# Interface mutations in a minibinder against an Acinetobacter lipocalin-like protein

The site on this Acinetobacter lipocalin-like domain-containing protein mixes aromatic and aliphatic side chains with asparagines and charges of both signs. A binder has to cover the nonpolar surface without stranding polar groups away from water or a partner.

Target sequence: MYKKTYSFLGGALLVALMTQSFAHAVEIDTSAITGEWECTQVIKNNNVIIKSNDQYYENGTYFSDSKIQFGNEKKTIHTSMKTKSAWALDQDQMLVFTKTKLLKVDSDDKTYEQALKKEYEQYPNAAAQIAALSKNKMILQVMKPFKVVEPIECMKK

Starting minibinder, 85 residues: DDPKDEEAEKAAERAMAYADQAGGNGLALIIKAQIRLMYKTLEDDLAKTKDEEERKKLREKFQAKLKKHAKSLDELFANFDPEFQ

The two are predicted to dock like this:
Amino acid sequence: MYKKTYSFLGGALLVALMTQSFAHAVEIDTSAITGEWECTQVIKNNNVIIKSNDQYYENGTYFSDSKIQFGNEKKTIHTSMKTKSAWALDQDQMLVFTKTKLLKVDSDDKTYEQALKKEYEQYPNAAAQIAALSKNKMILQVMKPFKVVEPIECMKK
Amino acid sequence: DDPKDEEAEKAAERAMAYADQAGGNGLALIIKAQIRLMYKTLEDDLAKTKDEEERKKLREKFQAKLKKHAKSLDELFANFDPEFQ
Repeated sequence: MYKKTYSFLGGALLVALMTQSFAHAVEIDTSAITGEWECTQVIKNNNVIIKSNDQYYENGTYFSDSKIQFGNEKKTIHTSMKTKSAWALDQDQMLVFTKTKLLKVDSDDKTYEQALKKEYEQYPNAAAQIAALSKNKMILQVMKPFKVVEPIECMKK
Repeated sequence: DDPKDEEAEKAAERAMAYADQAGGNGLALIIKAQIRLMYKTLEDDLAKTKDEEERKKLREKFQAKLKKHAKSLDELFANFDPEFQ
């Protein structure tokens, strides 16, 4: 009953392509992840752009402040949202987000806005593979509950 | 009207219904919103357009984009892991 599928729209949790040999070859230190990141994900086939400020705290708290743009040639739908999650690295070096709460959402499309609220109530967890990590760059691929091919590309602030 | 148009619409409807059942898929929510916007845009454009050839071009462009979105939903669902914890 408490088992839930993940929502991958907790800010910058939409992801793509990974390199498994990098993730399996090196144990990731959580101190390399903590801090503030500016993240971008572009889903070209669907004309979606997601930009976020993502904050990873050493105590396992995560915040995301994101802006999502999508639409057609005549209209762009702008959405902003703020989320809070718990974050951790699991034994497979996946970045796991749990107990996600939608703190604020505002969208030009109110049907989409209501769908987002319902989604986070029912599906508060997600997982992403760390495809690359350096001092100032992190690339994530959302793997769960849905794999998203397009990477989240983050630069340390 | 056109059997090809109906095929794309039915494919999109099936993909949207399936995505509704697959919960936890924020990109699916975006694609559904894009499809709703596409239908509204076509309705508005057709209301302003009387030339039959121009109306046909509007419908053909709409059907091509609708088919693309339906395909995106099908591909997204193929990656769904319903038992992920």

At the start, the binder's second helix lies against target V48, F70 and Y112, the preceding loop meets target E119, and the tail runs along target K144 to F146. All structures and binding changes here are computed predictions, not observations. Each trial mutates the best design so far and is compared with it. Residues belong to the binder unless labelled as the target's.

1. R36L with K65T leaves the modelled interaction about as strong as before. R36 forms a salt bridge with target D109 and rests against target T111, while K65 pairs with target E73. Neither replacement keeps a steady contact. These bridges may be worth little, perhaps because water competes for the charges. The starting design stays.

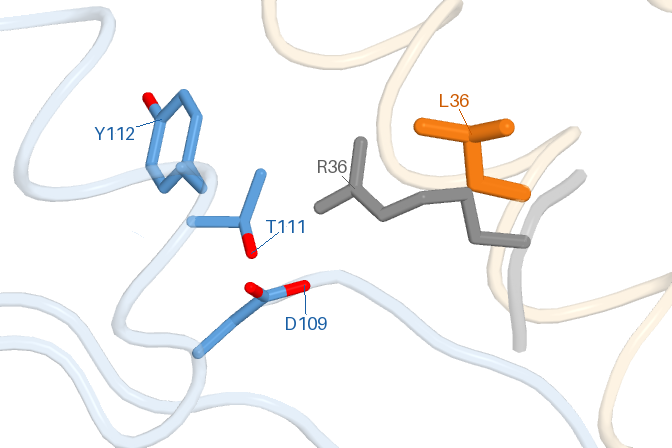
R36L is shown with target D109, T111 and Y112, with the old side chain in gray, the new one in orange and target residues in blue. Dashes in these pictures mark polar contacts in a single prediction; the text goes by what most predictions agree on, which may be fewer bonds.

2. I30Y with Q34I is predicted to weaken binding greatly, and the pair is dropped. In the second helix, I30 sits against target V48, F70 and Y112, and Q34 hydrogen-bonds to the backbone of target N46. The mutant cannot be placed reliably, so its contacts are unknown. A bulky, polar-tipped ring may fit the nonpolar patch poorly, and an isoleucine side chain cannot make glutamine's hydrogen bond.

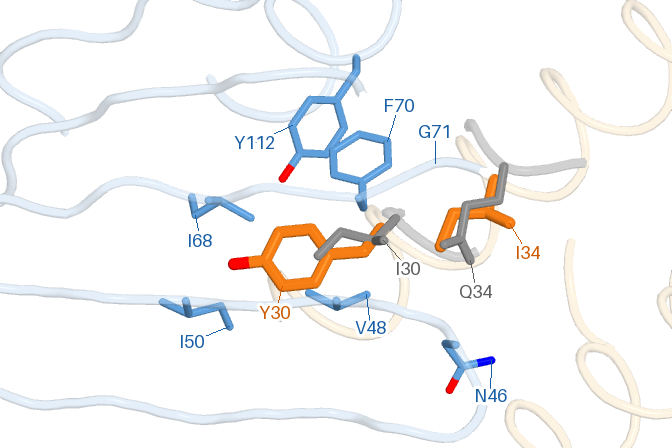
I30Y and Q34I are shown with target N46, V48, I50, I68, F70, G71 and Y112.

3. N25H with K68S makes no clear difference to predicted binding and is not kept. Loop residue 25 exchanges a backbone hydrogen bond to target E119 and contact with target F146 for packing against target Y120 and P145. Shortening K68 removes its contact with target N45, while H69 gains a hydrogen bond to target N46. The gains and losses may cancel.

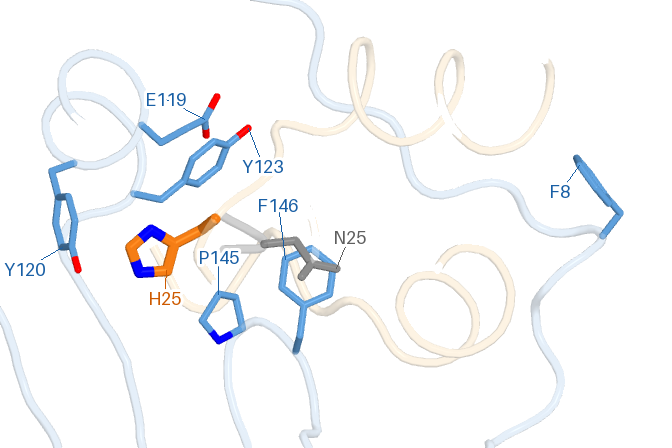
N25H is shown with target F8, E119, Y120, Y123, P145 and F146.

4. With N25S and F80R, the modelled interaction gets much stronger, and both mutations are carried forward. Both positions still touch target F146, and S25 retains the backbone hydrogen bond to target E119. N79 gains a backbone-to-backbone hydrogen bond with target K147, while I31, K68 and S72 lose contacts at target N45 and N46. The tail may be better seated, but the contacts do not explain the size of the gain or which mutation supplies it.

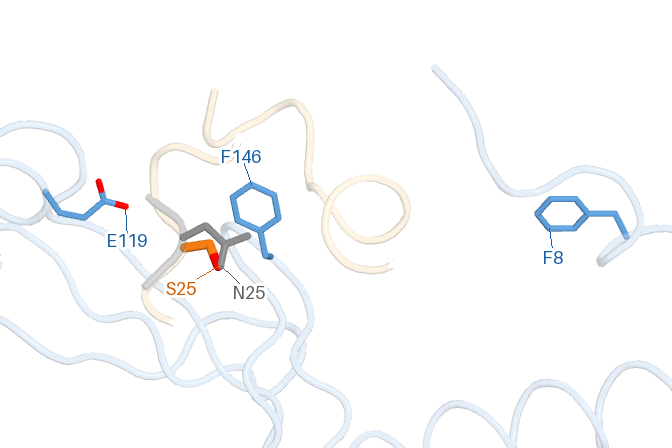
N25S is shown with target F8, E119 and F146.

5. G23K with F77L is predicted to strengthen binding, and this becomes the best design so far. K23 lies against target Y123, which glycine only grazes, and a lysine's methylene chain can cover an aromatic ring. In the third helix, L77 brushes target F146, whereas F77 has no lasting contact. I31 and S72 regain target N46. Either mutation could be responsible.

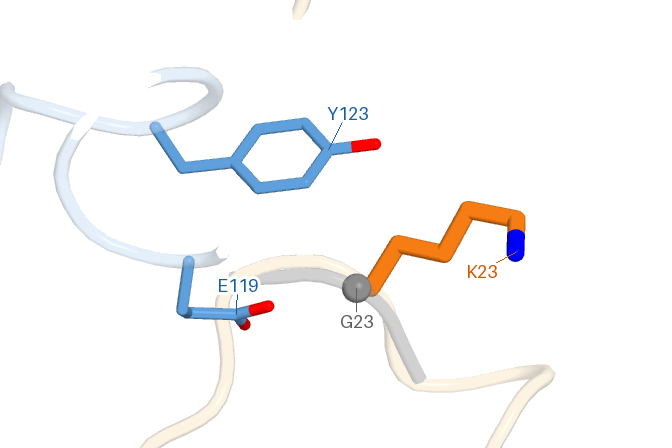
G23K is shown with target E119 and Y123.

6. K50T with E83D leaves predicted binding essentially unchanged. Neither loop position engages the target steadily before or after, which probably explains the indifference. Neither mutation is retained.

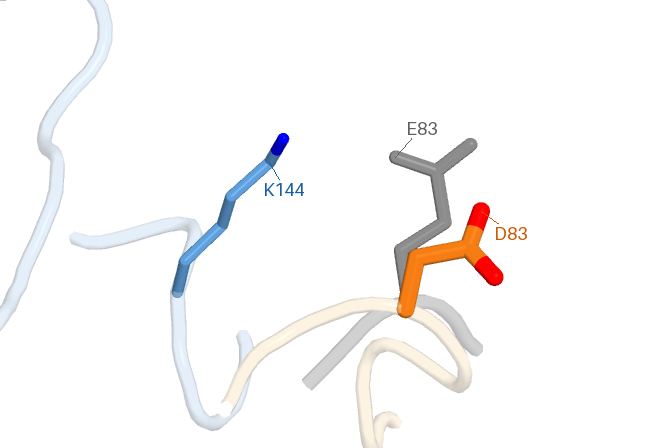
E83D is shown with target K144.

7. After K65N and F84M, the modelled interaction holds level, so the pair is set aside. Methionine, also nonpolar, takes over phenylalanine's contact with target P145. N65 loses the salt bridge to target E73, possibly offset by new hydrogen bonds from Q34 to the backbone of target G71 and from H69 to target N46.

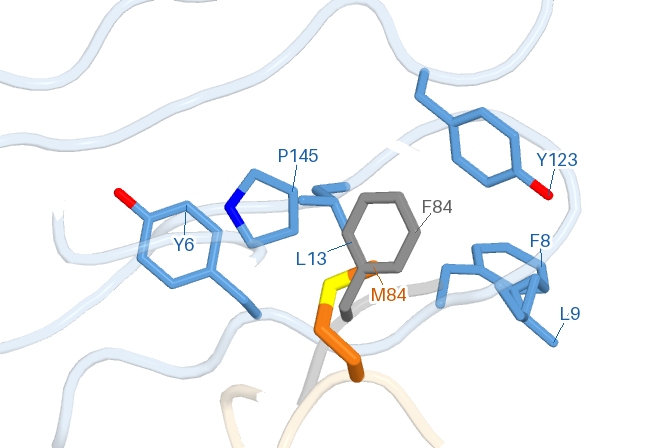
F84M is shown with target Y6, F8, L9, L13, Y123 and P145.

8. A22W with R36T is predicted to weaken binding and is discarded. Alanine fits against target F146, but the larger tryptophan hardly meets it. T36 gives up target D109 and T111, and L29 loses target E119, although Y18 gains a hydrogen bond there. Because losing the R36 bridge is tolerated in trial 1, bulk at position 22 is a plausible cause, though it is not tested alone.

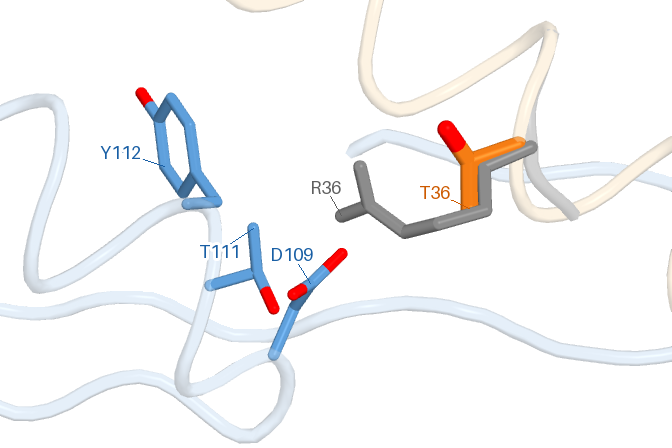
R36T is shown with target D109, T111 and Y112.

9. With I30K and R36I, the modelled interaction gets much weaker, and neither is kept. No trustworthy bound arrangement emerges. Lysine would bring a charge to the nonpolar patch of target V48, F70 and Y112, where shedding its water is probably costly. I36 also cannot replace arginine's bridge to target D109.

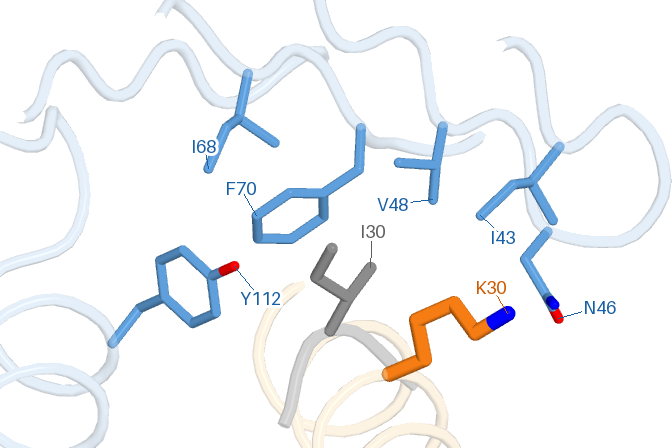
I30K is shown with target I43, N46, V48, I68, F70 and Y112.

10. K65V with F84I has no appreciable effect on predicted binding and is not adopted. As in trial 7, the bridge to target E73 disappears, Q34 and H69 gain hydrogen bonds, and residue 84 stays against target P145. That contact seems to accept several nonpolar shapes.

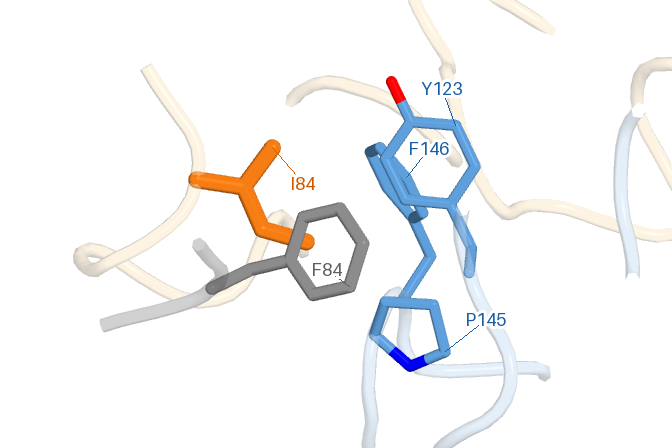
F84I is shown with target Y123, P145 and F146.

11. G24N with I30F is predicted to weaken binding sharply, so the best design so far stands. N24 touches target Y123 and P145 but loses glycine's backbone hydrogen bond to target E119. F30 keeps isoleucine's partners and also reaches target I50 and I68. Added contact need not mean a better fit: the rigid ring may crowd the patch, the loop may need glycine's flexibility, or both.

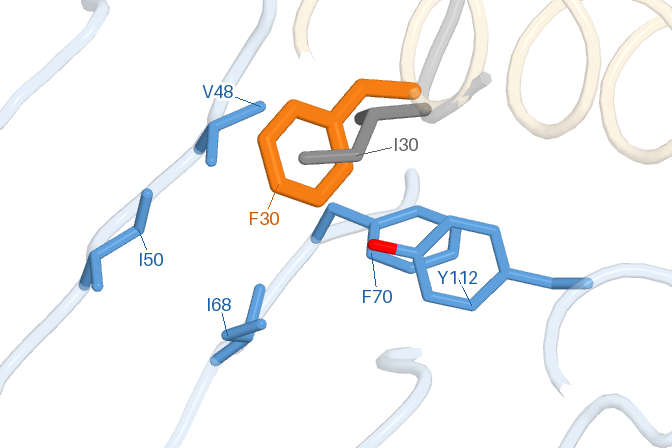
I30F is shown with target V48, I50, I68, F70 and Y112.

12. A33L with F84I makes the modelled interaction far weaker, and both are dropped. A33 sits against target F70 and Y112, and leucine extends this to target D109. Meanwhile, L37 trades target G71 and N72 for target I77, and S25 loses its bond to target E119. I84 still meets target P145 and is tolerated in trial 10, so the likelier cause is L33 pushing the helix out of place.

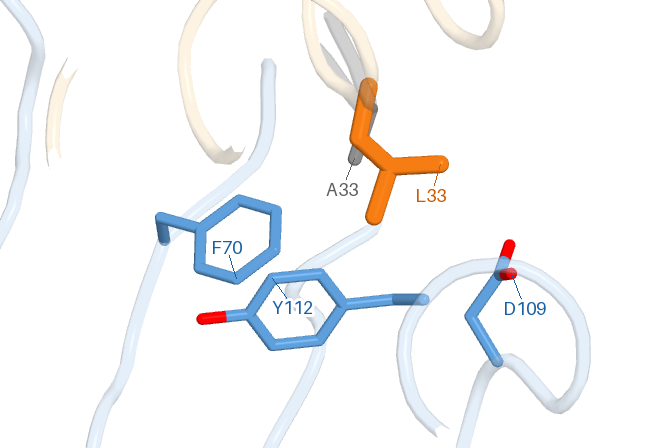
A33L is shown with target F70, D109 and Y112.

13. With I30M and H69N, predicted binding stays about the same, and the pair is not carried forward. M30 keeps target V48, F70 and Y112, and residue 69 only skims target N46 in either form. Set beside the tyrosine, lysine and phenylalanine variants, this suggests that position 30 suits a nonpolar chain without a ring.

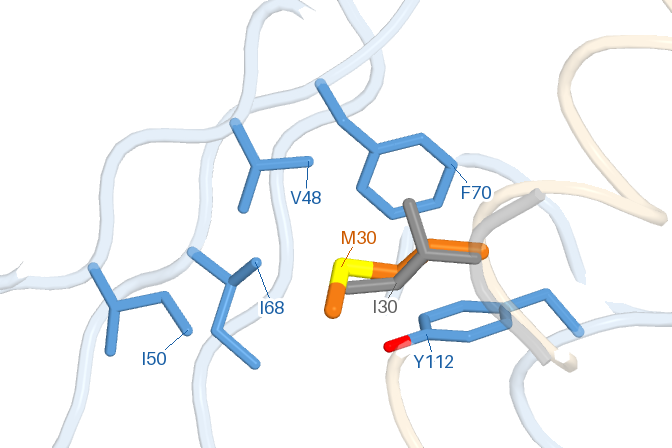
I30M is shown with target V48, I50, I68, F70 and Y112.

14. E9K with M38D strengthens the modelled interaction, and both join the best design so far. M38 scarcely reaches target N72, whereas D38 hydrogen-bonds to it, despite the like charge of nearby target E73. Q34 gains a bond to the backbone of target G71 and F84 meets target F146, while I31 leaves target N46. The new polar contacts may outweigh the repulsion. Residue 9, in the first helix, has no steady target contact in either form, but an indirect contribution cannot be excluded.

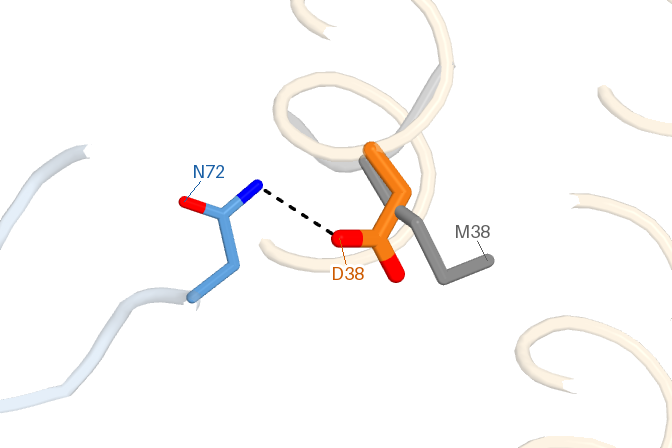
M38D is shown with target N72.

15. A11S with K23G produces no real change in predicted binding, so A11 and K23 remain. Residue 11 stays off the interface, and restoring glycine removes the packing against target Y123. That contact appears dispensable here, which cautions against crediting K23 for the gain in trial 5.

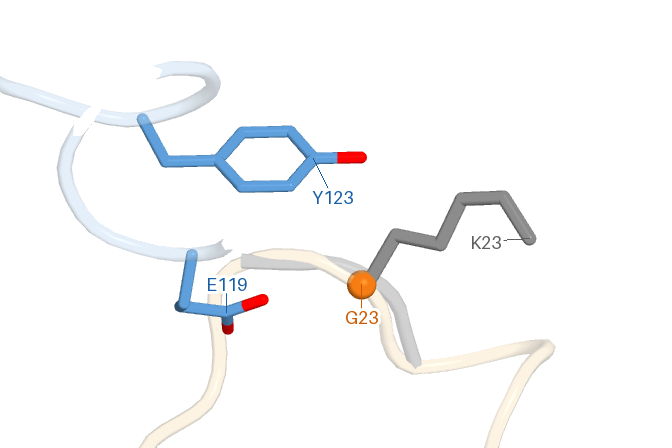
K23G is shown with target E119 and Y123.

16. Q34A with N79L leaves the modelled interaction comparable and is not kept. A34 loses the hydrogen bonds to the backbone of target N46 and G71 and most of the contact with target F70. In possible compensation, I31 regains target N46, and D38 is no longer close to target E73. L79 preserves the packing and the backbone hydrogen bond with target K147, a bond that needs no polar side chain.

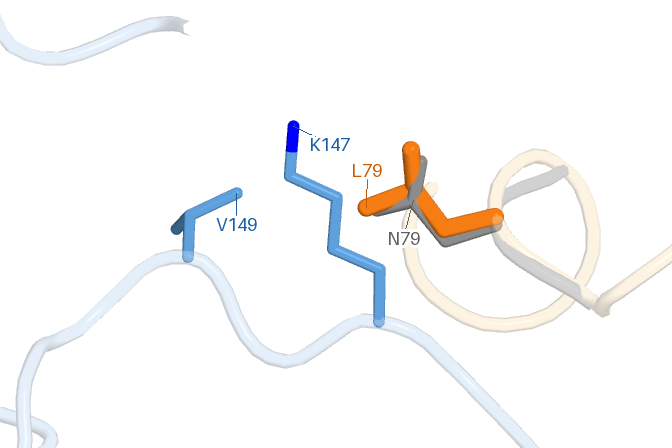
N79L is shown with target K147 and V149.

The best design overall comes from trial 14. It carries E9K, G23K, N25S, M38D, F77L and F80R, has a confidently modelled interface, and is predicted to bind much more strongly than the start.

Final sequence: DDPKDEEAKKAAERAMAYADQAKGSGLALIIKAQIRLDYKTLEDDLAKTKDEEERKKLREKFQAKLKKHAKSLDELLANRDPEFQ

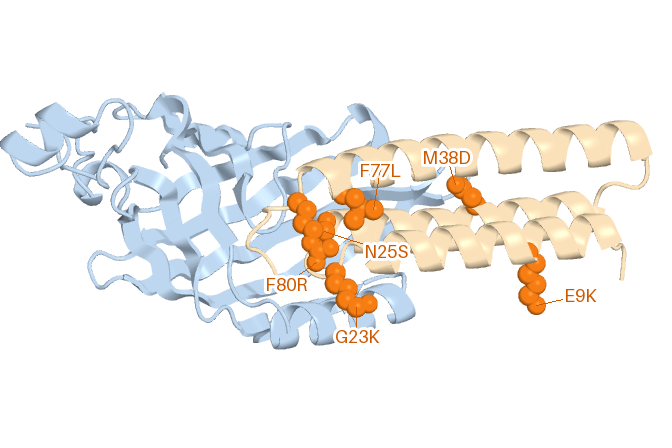
The final complex is shown with the target in pale blue, the binder in pale orange and side chains that differ from the start as orange spheres.

Against this target, the predictions favor a second helix fitted closely to the nonpolar patch around target V48, F70 and Y112, with isoleucine or methionine at position 30 and a small residue, alanine, at 33. L29 and L37 flank these positions but are not varied. In the preceding loop, the favored designs have small residues at 22, 24 and 25, with backbone hydrogen bonds to target E119. They also have D38 bonding to target N72, R80 against target F146, and backbone pairing from residues 79 and 81 to target K147 and P145. Phenylalanine, methionine and isoleucine all appear to serve at 84, while the salt bridges of R36 and K65 and the hydrogen bonds of Q34 seem optional.

The predictions argue against a ring or a positive charge at 30, added bulk at 33 and, less certainly, larger residues at 22 or 24. Because every trial changes two residues, each of these single-position preferences is an inference.